# A minibinder against a Bacillota GNAT acetyltransferase domain protein

The binder covered a mostly helical surface of an acetyltransferase (GNAT) domain protein from Bacillota. On this surface, small hydrophobic residues lay among lysine and arginine side chains, bordered by the target's N-terminal strand and C-terminal tail.

Target sequence: MELVVKHFSRLSAEELFEIYKLRVSVFVVEQKCPYQEVDDADCVAYHIWLKDEDGIKAYARVLPPGVTFSTASIGRVIAVKRHCGLGSKIVAAAIRVAETELHAEEITIEAQVHARSLYEKLGFRQTSEEFLEDGIPHMQMQRKQQLSDCAEND

Starting binder, 88 residues: GYAYLLKFMEREDYNDPAAKEVLKLAERFLKENPNVTLAKIKEDEEGFTIYLKAKDKDDLAVMNAFFKALDKYASDEVWDKLIVMMVR

In silico complex, binder last:
């Protein structure tokens, strides 16, 4: 399995097609939520994915500060197989992309409440009360880049 | 690095085959990647997190090299349970 990290400007047409096919399949078709899933934020984003010979198995979008939040953000998180560590792996990579490519000191996400433990394990903490989005409980979470190199403080 | 690994391996109650596999994989990866050092390994109820520091390499290149090592050497269980994080 290979990690790919590309700014939108470096995506091939074929890569962009496969990303949008997957995102629309998950966020519009599977979730039965008609909305403008492909948006202008894509044009300023880093797109990251894990792939094998059969295609994309996990994906995330990393946004610079000032697009969705005043901080960098991670969204559009997909793992094609649940409960096998793909989601945690792609979010861990997304954190590193935000920190190295966008020089982020802080990352904000809007997470579904059922995924709280995944994000807490990776150093996010809840920063808002729960709210409903399309009937699903969500919460805002934030992660600060740590000055210590040791995760023992987590 | 290796001192932390050896200390973890010497625990009297340490009988988990997956944890032993994680340690062997980490040791092999560090041998194959001498500019990478091990900061820490954490275990919880869901699996393992390995924290790596890259001295002279791009962090994302190290993460990708680690994913390839997982594909080559890890059992399905360890592949599913092991997360890599980079620290600076």
């Amino acid at each position: 399995m290979e990690l790919v990290v590309k700014h939108f400007s470096r995506l091939s047409a074929e890569e962009l097609f496969e990303i949008y096919k997957l995102r629309v399949s998950v966020f519009v078709v599977e979730q039965k939520c008609p909305y403008q899933e492909v948006d202008d934020a894509d044009c300023v984003a880093y797109h990251i994915w894990l792939k094998d010979e059969d295609g994309i198995k996990a994906y995330a979008r990393v946004l610079p500060p000032g697009v969705t939040f005043s901080t960098a953000s991670i969204g559009r998180v997909i793992a094609v197989k649940r409960h096998c560590g793909l989601g945690s792996k792609i979010v861990a990579a997304a954190i590193r992309v935000a920190e190295t490519e966008l020089h982020a000191e802080e990352i904000t996400i809007e997470a579904q409440v059922h995924a709280r433990s995944l994000y807490e394990k990776l150093g996010f903490r809840q920063t808002s009360e729960e709210f409903l989005e399309d009937g699903i409980p969500h919460m805002q979470m934030q992660r600060k880049q740590q000055l210590s190199d040791c995760a023992e403080n987590d | 690095g290796y001192a932390y690994l050896l200390k973890f391996m010497e625990r009297e109650d340490y009988n988990d085959p997956a944890a032993k596999e994680v340690l062997k994989l980490a040791e092999r990866f560090l041998k194959e990647n001498p500019n990478v050092t091990l900061a820490k390994i954490k275990e919880d109820e869901e699996g393992f997190t390995i924290y790596l520091k890259a001295k002279d390499k791009d962090d994302l290149a190290v993460m990708n090299a680690f994913f390839k090592a997982l594909d080559k050497y890890a059992s399905d269980e360890v592949w599913d349970k092991l997360i890599v994080m980079m620290v600076r």

Nothing was measured in the laboratory: all structures and effects on binding were computed. Each mutant was made from, and compared with, the best design so far, called the template.

## K7->I and W79->F

Binder K7, in strand 1, had no stable target contact. W79, in helix 3, lay against target M1, L86 and K89. The modelled interface improved, and this mutant became the template.

F79 kept the L86 contact and a backbone hydrogen bond to K89. The binder shifted, bringing its Y4 onto target C150, while its E10 replaced D44 in a salt bridge with target K121. The smaller ring may have allowed better seating, although neither mutation was tested alone.

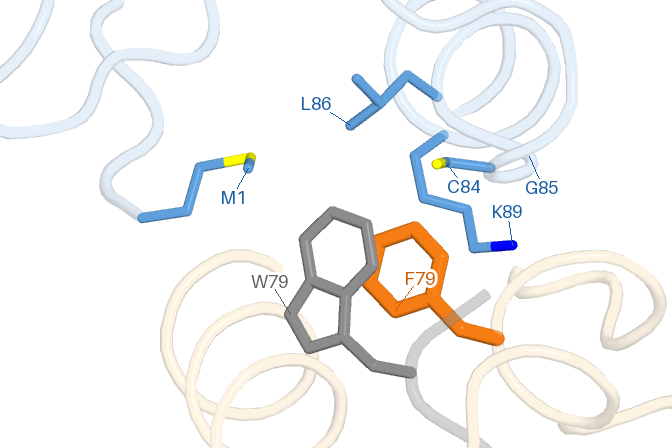
W79->F beside target M1, L86 and K89, with the old side chain gray, the new one orange and target residues blue. These views use one predicted model apiece and draw its polar contacts as dashes; a bond that most other predictions lack is treated as absent in the text.

## F79->V and M86->A

Binder F79 rested on target L86, and M86, in strand 4, on target R96. With both shortened, the modelled interface deteriorated, and the template was kept.

A86 still reached R96, but V79 only grazed target C84, G85 and K89. Binder L82 also lost its backbone hydrogen bond to K89. Valine was probably too short to fill the ring's place.

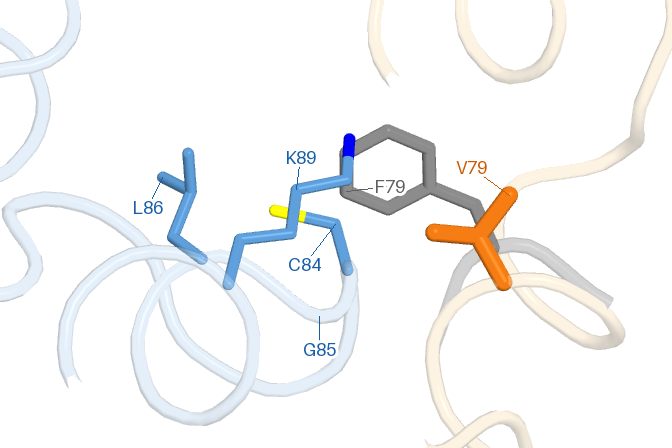
F79->V with target C84, G85, L86 and K89.

## D56->E and M85->L

Binder D56, in helix 2, had no lasting partner on the target, while M85, in strand 4, touched target L122. The pair improved the modelled interface and was carried into the new template.

E56 formed a salt bridge with target R96, and L85 contacted target A92 as well as L122. Glutamate's extra reach and leucine's branched shape could each have helped.

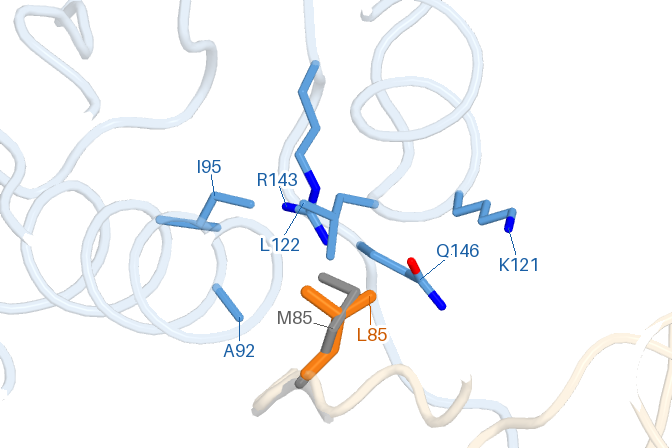
M85->L among target A92, I95, K121 and L122.

## K53->R and K57->E

Neither binder lysine, K53 in strand 3 or K57 in helix 2, consistently touched the target. The modelled interface deteriorated sharply, and both mutations were dropped.

R53 hydrogen-bonded to the backbone of target C150, while E57 found no partner. The binder moved, separating its Y4 from target S148 and C150 and undoing E10's packing against target K121. New contacts, including binder D44's salt bridge to K121, apparently did not compensate.

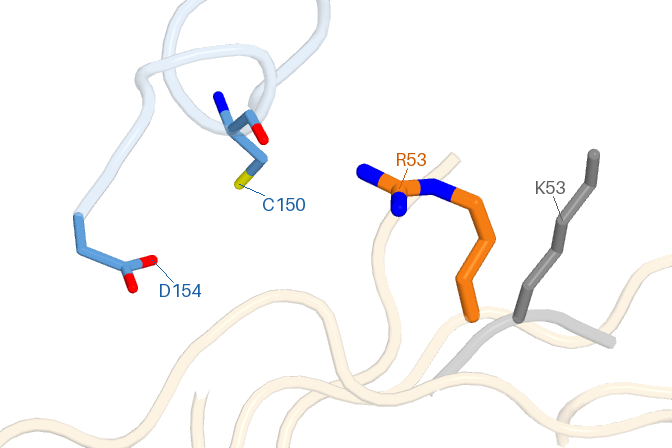
K53->R near target C150 and D154.

## V84->M and R88->Y

Binder V84, in strand 4, only brushed target A92, and the terminal R88 shared a backbone hydrogen bond with target S148. A large deterioration of the modelled interface followed, so the template stood.

M84 reached target K89 and Y88 kept the backbone bond, but binder E56 lost its salt bridge to target R96. That loss may have contributed, though the contacts hardly explained so large an effect.

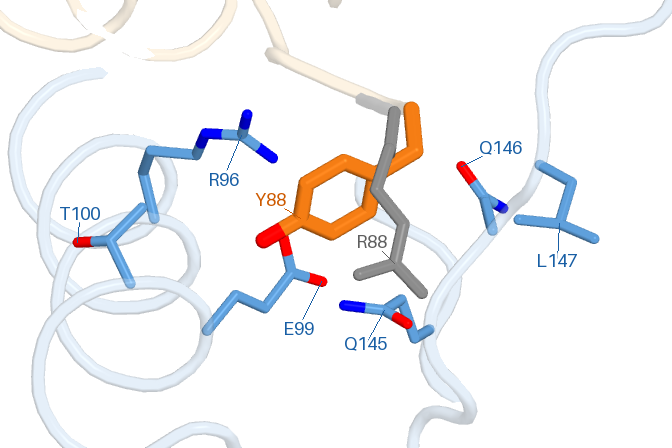
R88->Y near target R96, E99, T100 and Q146.

## V87->S and R88->V

Binder V87, ending strand 4, sat against target Q146 and S148, next to R88's backbone bond. The modelled interface was essentially unchanged, and the template was retained.

S87 made only glancing contact, while V88 preserved the bond to S148, which needed no particular side chain. Neither original side chain seemed essential.

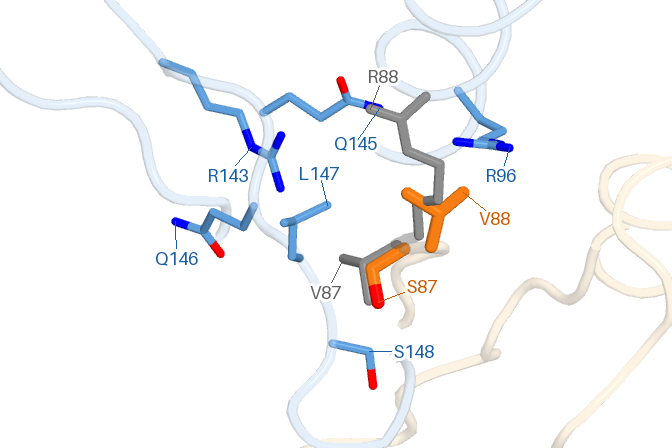
V87->S and R88->V beside target R96, Q146, L147 and S148.

## A3->P and K40->Q

Binder A3, in strand 1, scarcely reached target R96. K40, in strand 2, formed a salt bridge with target D149 and leaned on C150. This mutant's modelled interface deteriorated severely, and it was set aside.

Neither new residue held a target contact, and binder Y4 and E10 lost their packing. Removing the charge could have released the target's tail, or proline, lacking a backbone NH, could have disturbed the binder's sheet.

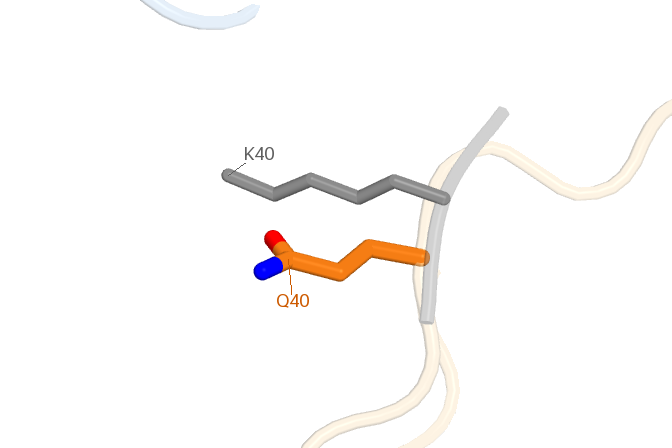
K40->Q, with the old binder laid onto the new pose and no target residue near enough to draw.

## F79->W and L85->M

These mutations restored two starting residues, replacing binder F79 on target L86 and binder L85 on target A92 and L122. The modelled interface deteriorated, so F79 and L85 stayed.

W79 touched target H83, G85, L86 and K89, but M85 lost A92, and binder D71 stopped packing against target M1. At least one of F79 and L85 therefore seemed useful, despite tryptophan's broader contact.

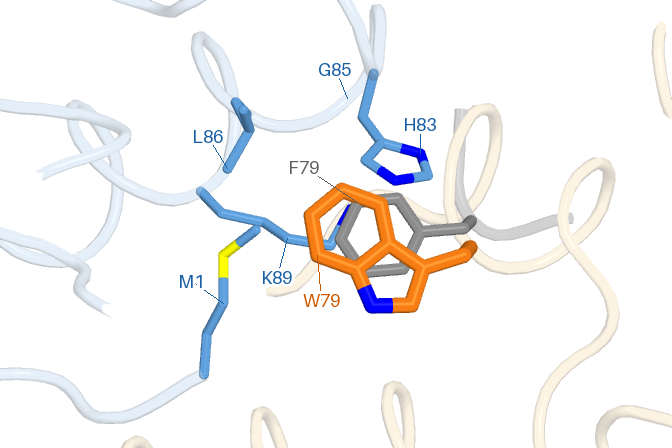
F79->W with target M1, H83, G85, L86 and K89.

## K53->R and V87->F

Binder K53 lacked a stable target partner, whereas V87 contacted target Q146 and S148. The modelled interface deteriorated greatly, leaving the template in place.

F87 settled on target D149, and R53 made no lasting contact. The binder shifted, again losing its Y4 and E10 packing. Both mutants containing R53 behaved this way, which cast suspicion on arginine without isolating it.

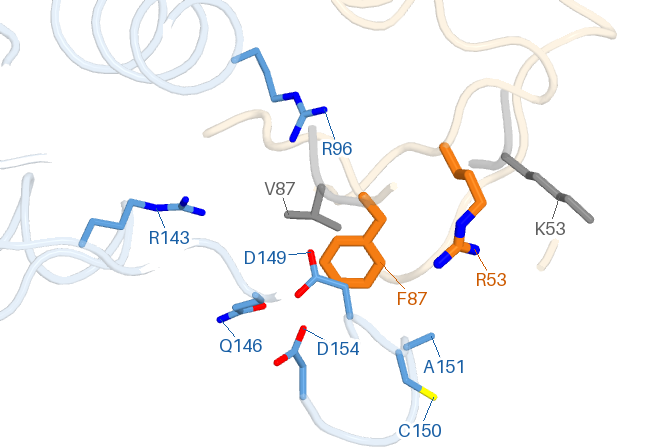
V87->F and K53->R near target R96, Q146, D149 and C150.

## L60->D and F67->Q

In binder helix 2, L60 lay against target R96 and V97, and F67 against target K89. The deterioration of the modelled interface was severe, and neither mutation was kept.

The binder could not be placed reliably, so its new contacts were unknown. Two polar substitutions probably spoiled the helix's hydrophobic face, since burying aspartate or glutamine means giving up water.

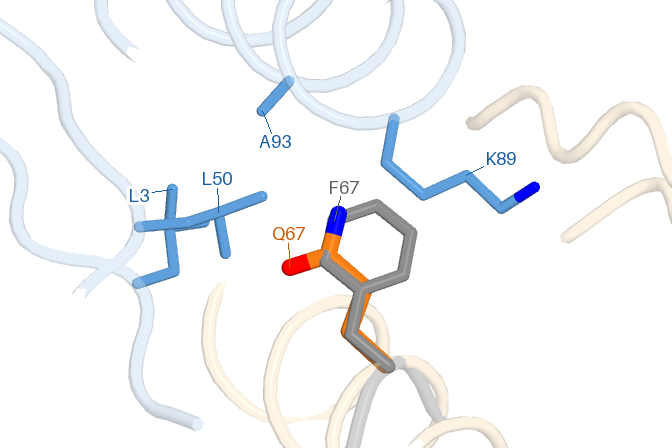
F67->Q laid onto the template's pose, near target L3, L50, K89 and A93.

## K68->Q and V87->K

Binder K68, in helix 2, touched target E2, and V87 touched target Q146 and S148. The modelled interface held about level, and the template did not change.

Q68 only skimmed target M1 and E2. K87 hydrogen-bonded to Q146 and lay along Q146, L147 and S148. Either both positions were tolerant or a gain offset a loss.

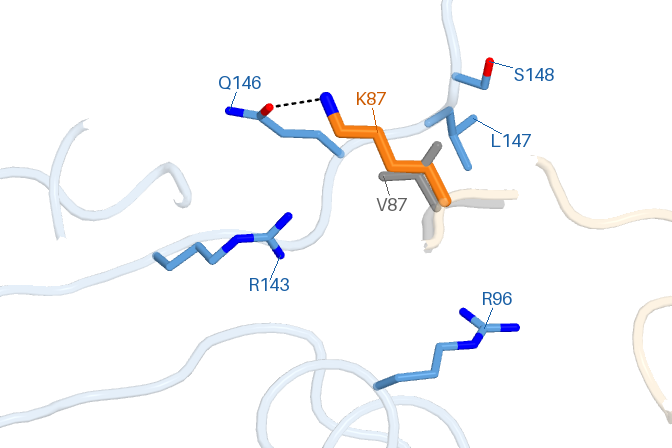
V87->K alongside target Q146, L147 and S148.

## F67->W and I83->K

Binder F67 contacted target K89, and I83, in strand 4, contacted target K121. The modelled interface deteriorated steeply, and the mutant was discarded.

No dependable arrangement emerged. Tryptophan may have been too bulky for the site, or the new lysine may have been repelled by K121.

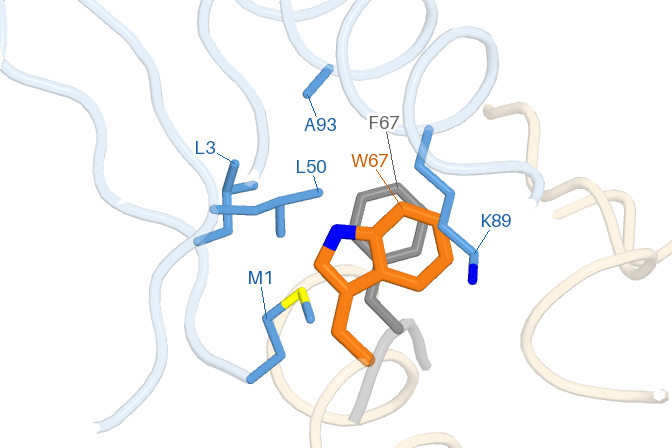
F67->W near target M1, L3, L50, K89 and A93.

## D13->E and F67->E

Binder D13, in a loop, formed a salt bridge with target K121, while F67 rested against target K89. The mutations caused a large deterioration of the modelled interface and were not adopted.

The binder's position became uncertain. Because D13->E conserved charge, losing the ring was the likelier cause. Glutamate might pair with a lysine's tip, but would poorly cover its hydrocarbon stem.

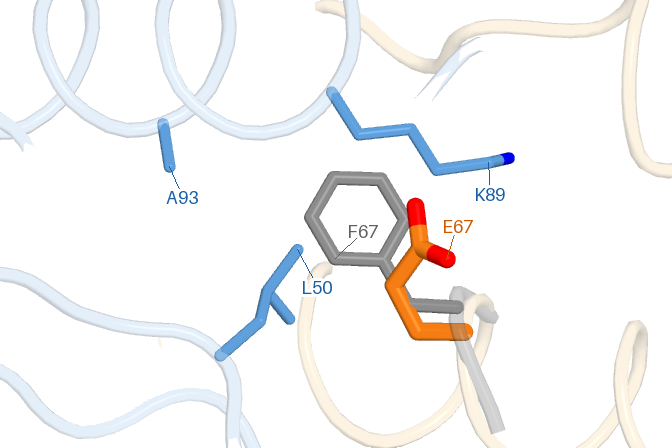
F67->E near target L50, K89 and A93.

## K42->Y and F67->E

Binder K42, in strand 2, paired with the charge of target D149, and F67 lay on target K89. Here too the modelled interface deteriorated drastically, and the template remained.

No trustworthy placement was found. Removing the salt bridge may have mattered, but every mutant that replaced F67 fared similarly, suggesting a need for phenylalanine even though it was never changed alone.

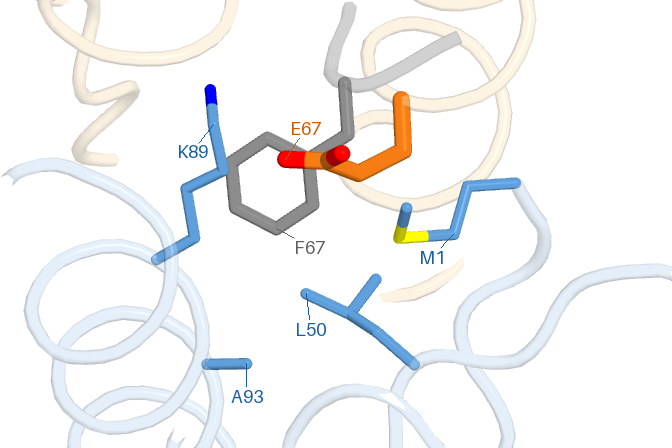
F67->E with target M1, L50, K89 and A93.

## D59->F and L85->Y

Binder D59, in helix 2, made a salt bridge with target R96, and L85 nestled against target A92 and L122. The modelled interface deteriorated heavily, and the pair was dropped.

The predicted complex was too uncertain to assign contacts. Phenylalanine could not supply R96 with a countercharge, and tyrosine may have overfilled a site that accommodated leucine or methionine.

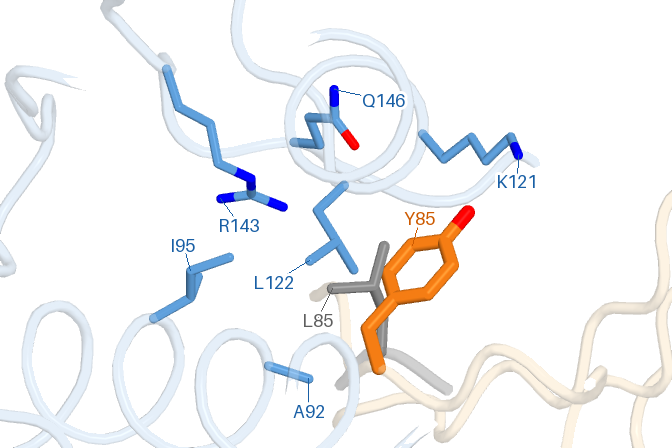
L85->Y among target A92, I95, K121 and L122.

## K7->I, D56->E, W79->F and M85->L together

The best design carried these four mutations. Its modelled interface was greatly improved over the start and was predicted with confidence.

Final sequence: GYAYLLIFMEREDYNDPAAKEVLKLAERFLKENPNVTLAKIKEDEEGFTIYLKAKEKDDLAVMNAFFKALDKYASDEVFDKLIVLMVR

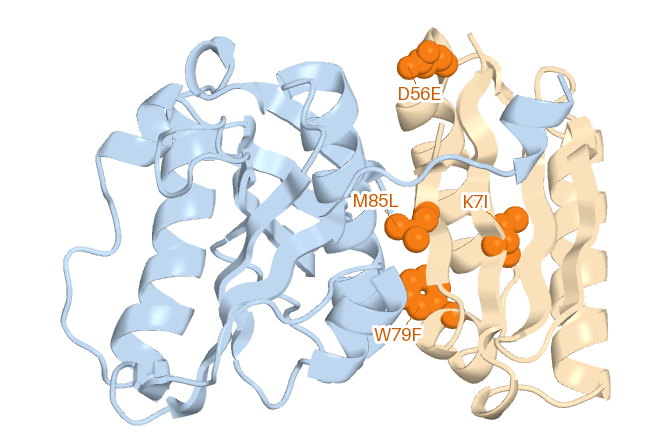
The final complex, with the target pale blue, the binder pale orange and the mutated side chains as orange spheres.

## What the predictions favored

Because mutations came in pairs, preferences at single positions remained inferences. The predictions favored a closely fitted hydrophobic center: binder L60 against target R96 and V97, M63 against A92 and A93, F67 against K89, F79 against L86, I83 against K121, and L85 against A92 and L122.

Around it, they favored complementary charges: binder E56 and D59 for target R96, E10 and D13 for target K121, and K40 and K42 for target D149, with binder Y4 lying on the target's tail. Binder positions 68, 87 and 88 accepted some substitutions.

The binder changes to avoid, by these predictions, were polar or charged residues in the hydrophobic center, larger rings at 67 or 79, an aromatic at 85, a small residue at 79, arginine at 53, proline in strand 1, and removal of the charges facing target R96 and D149.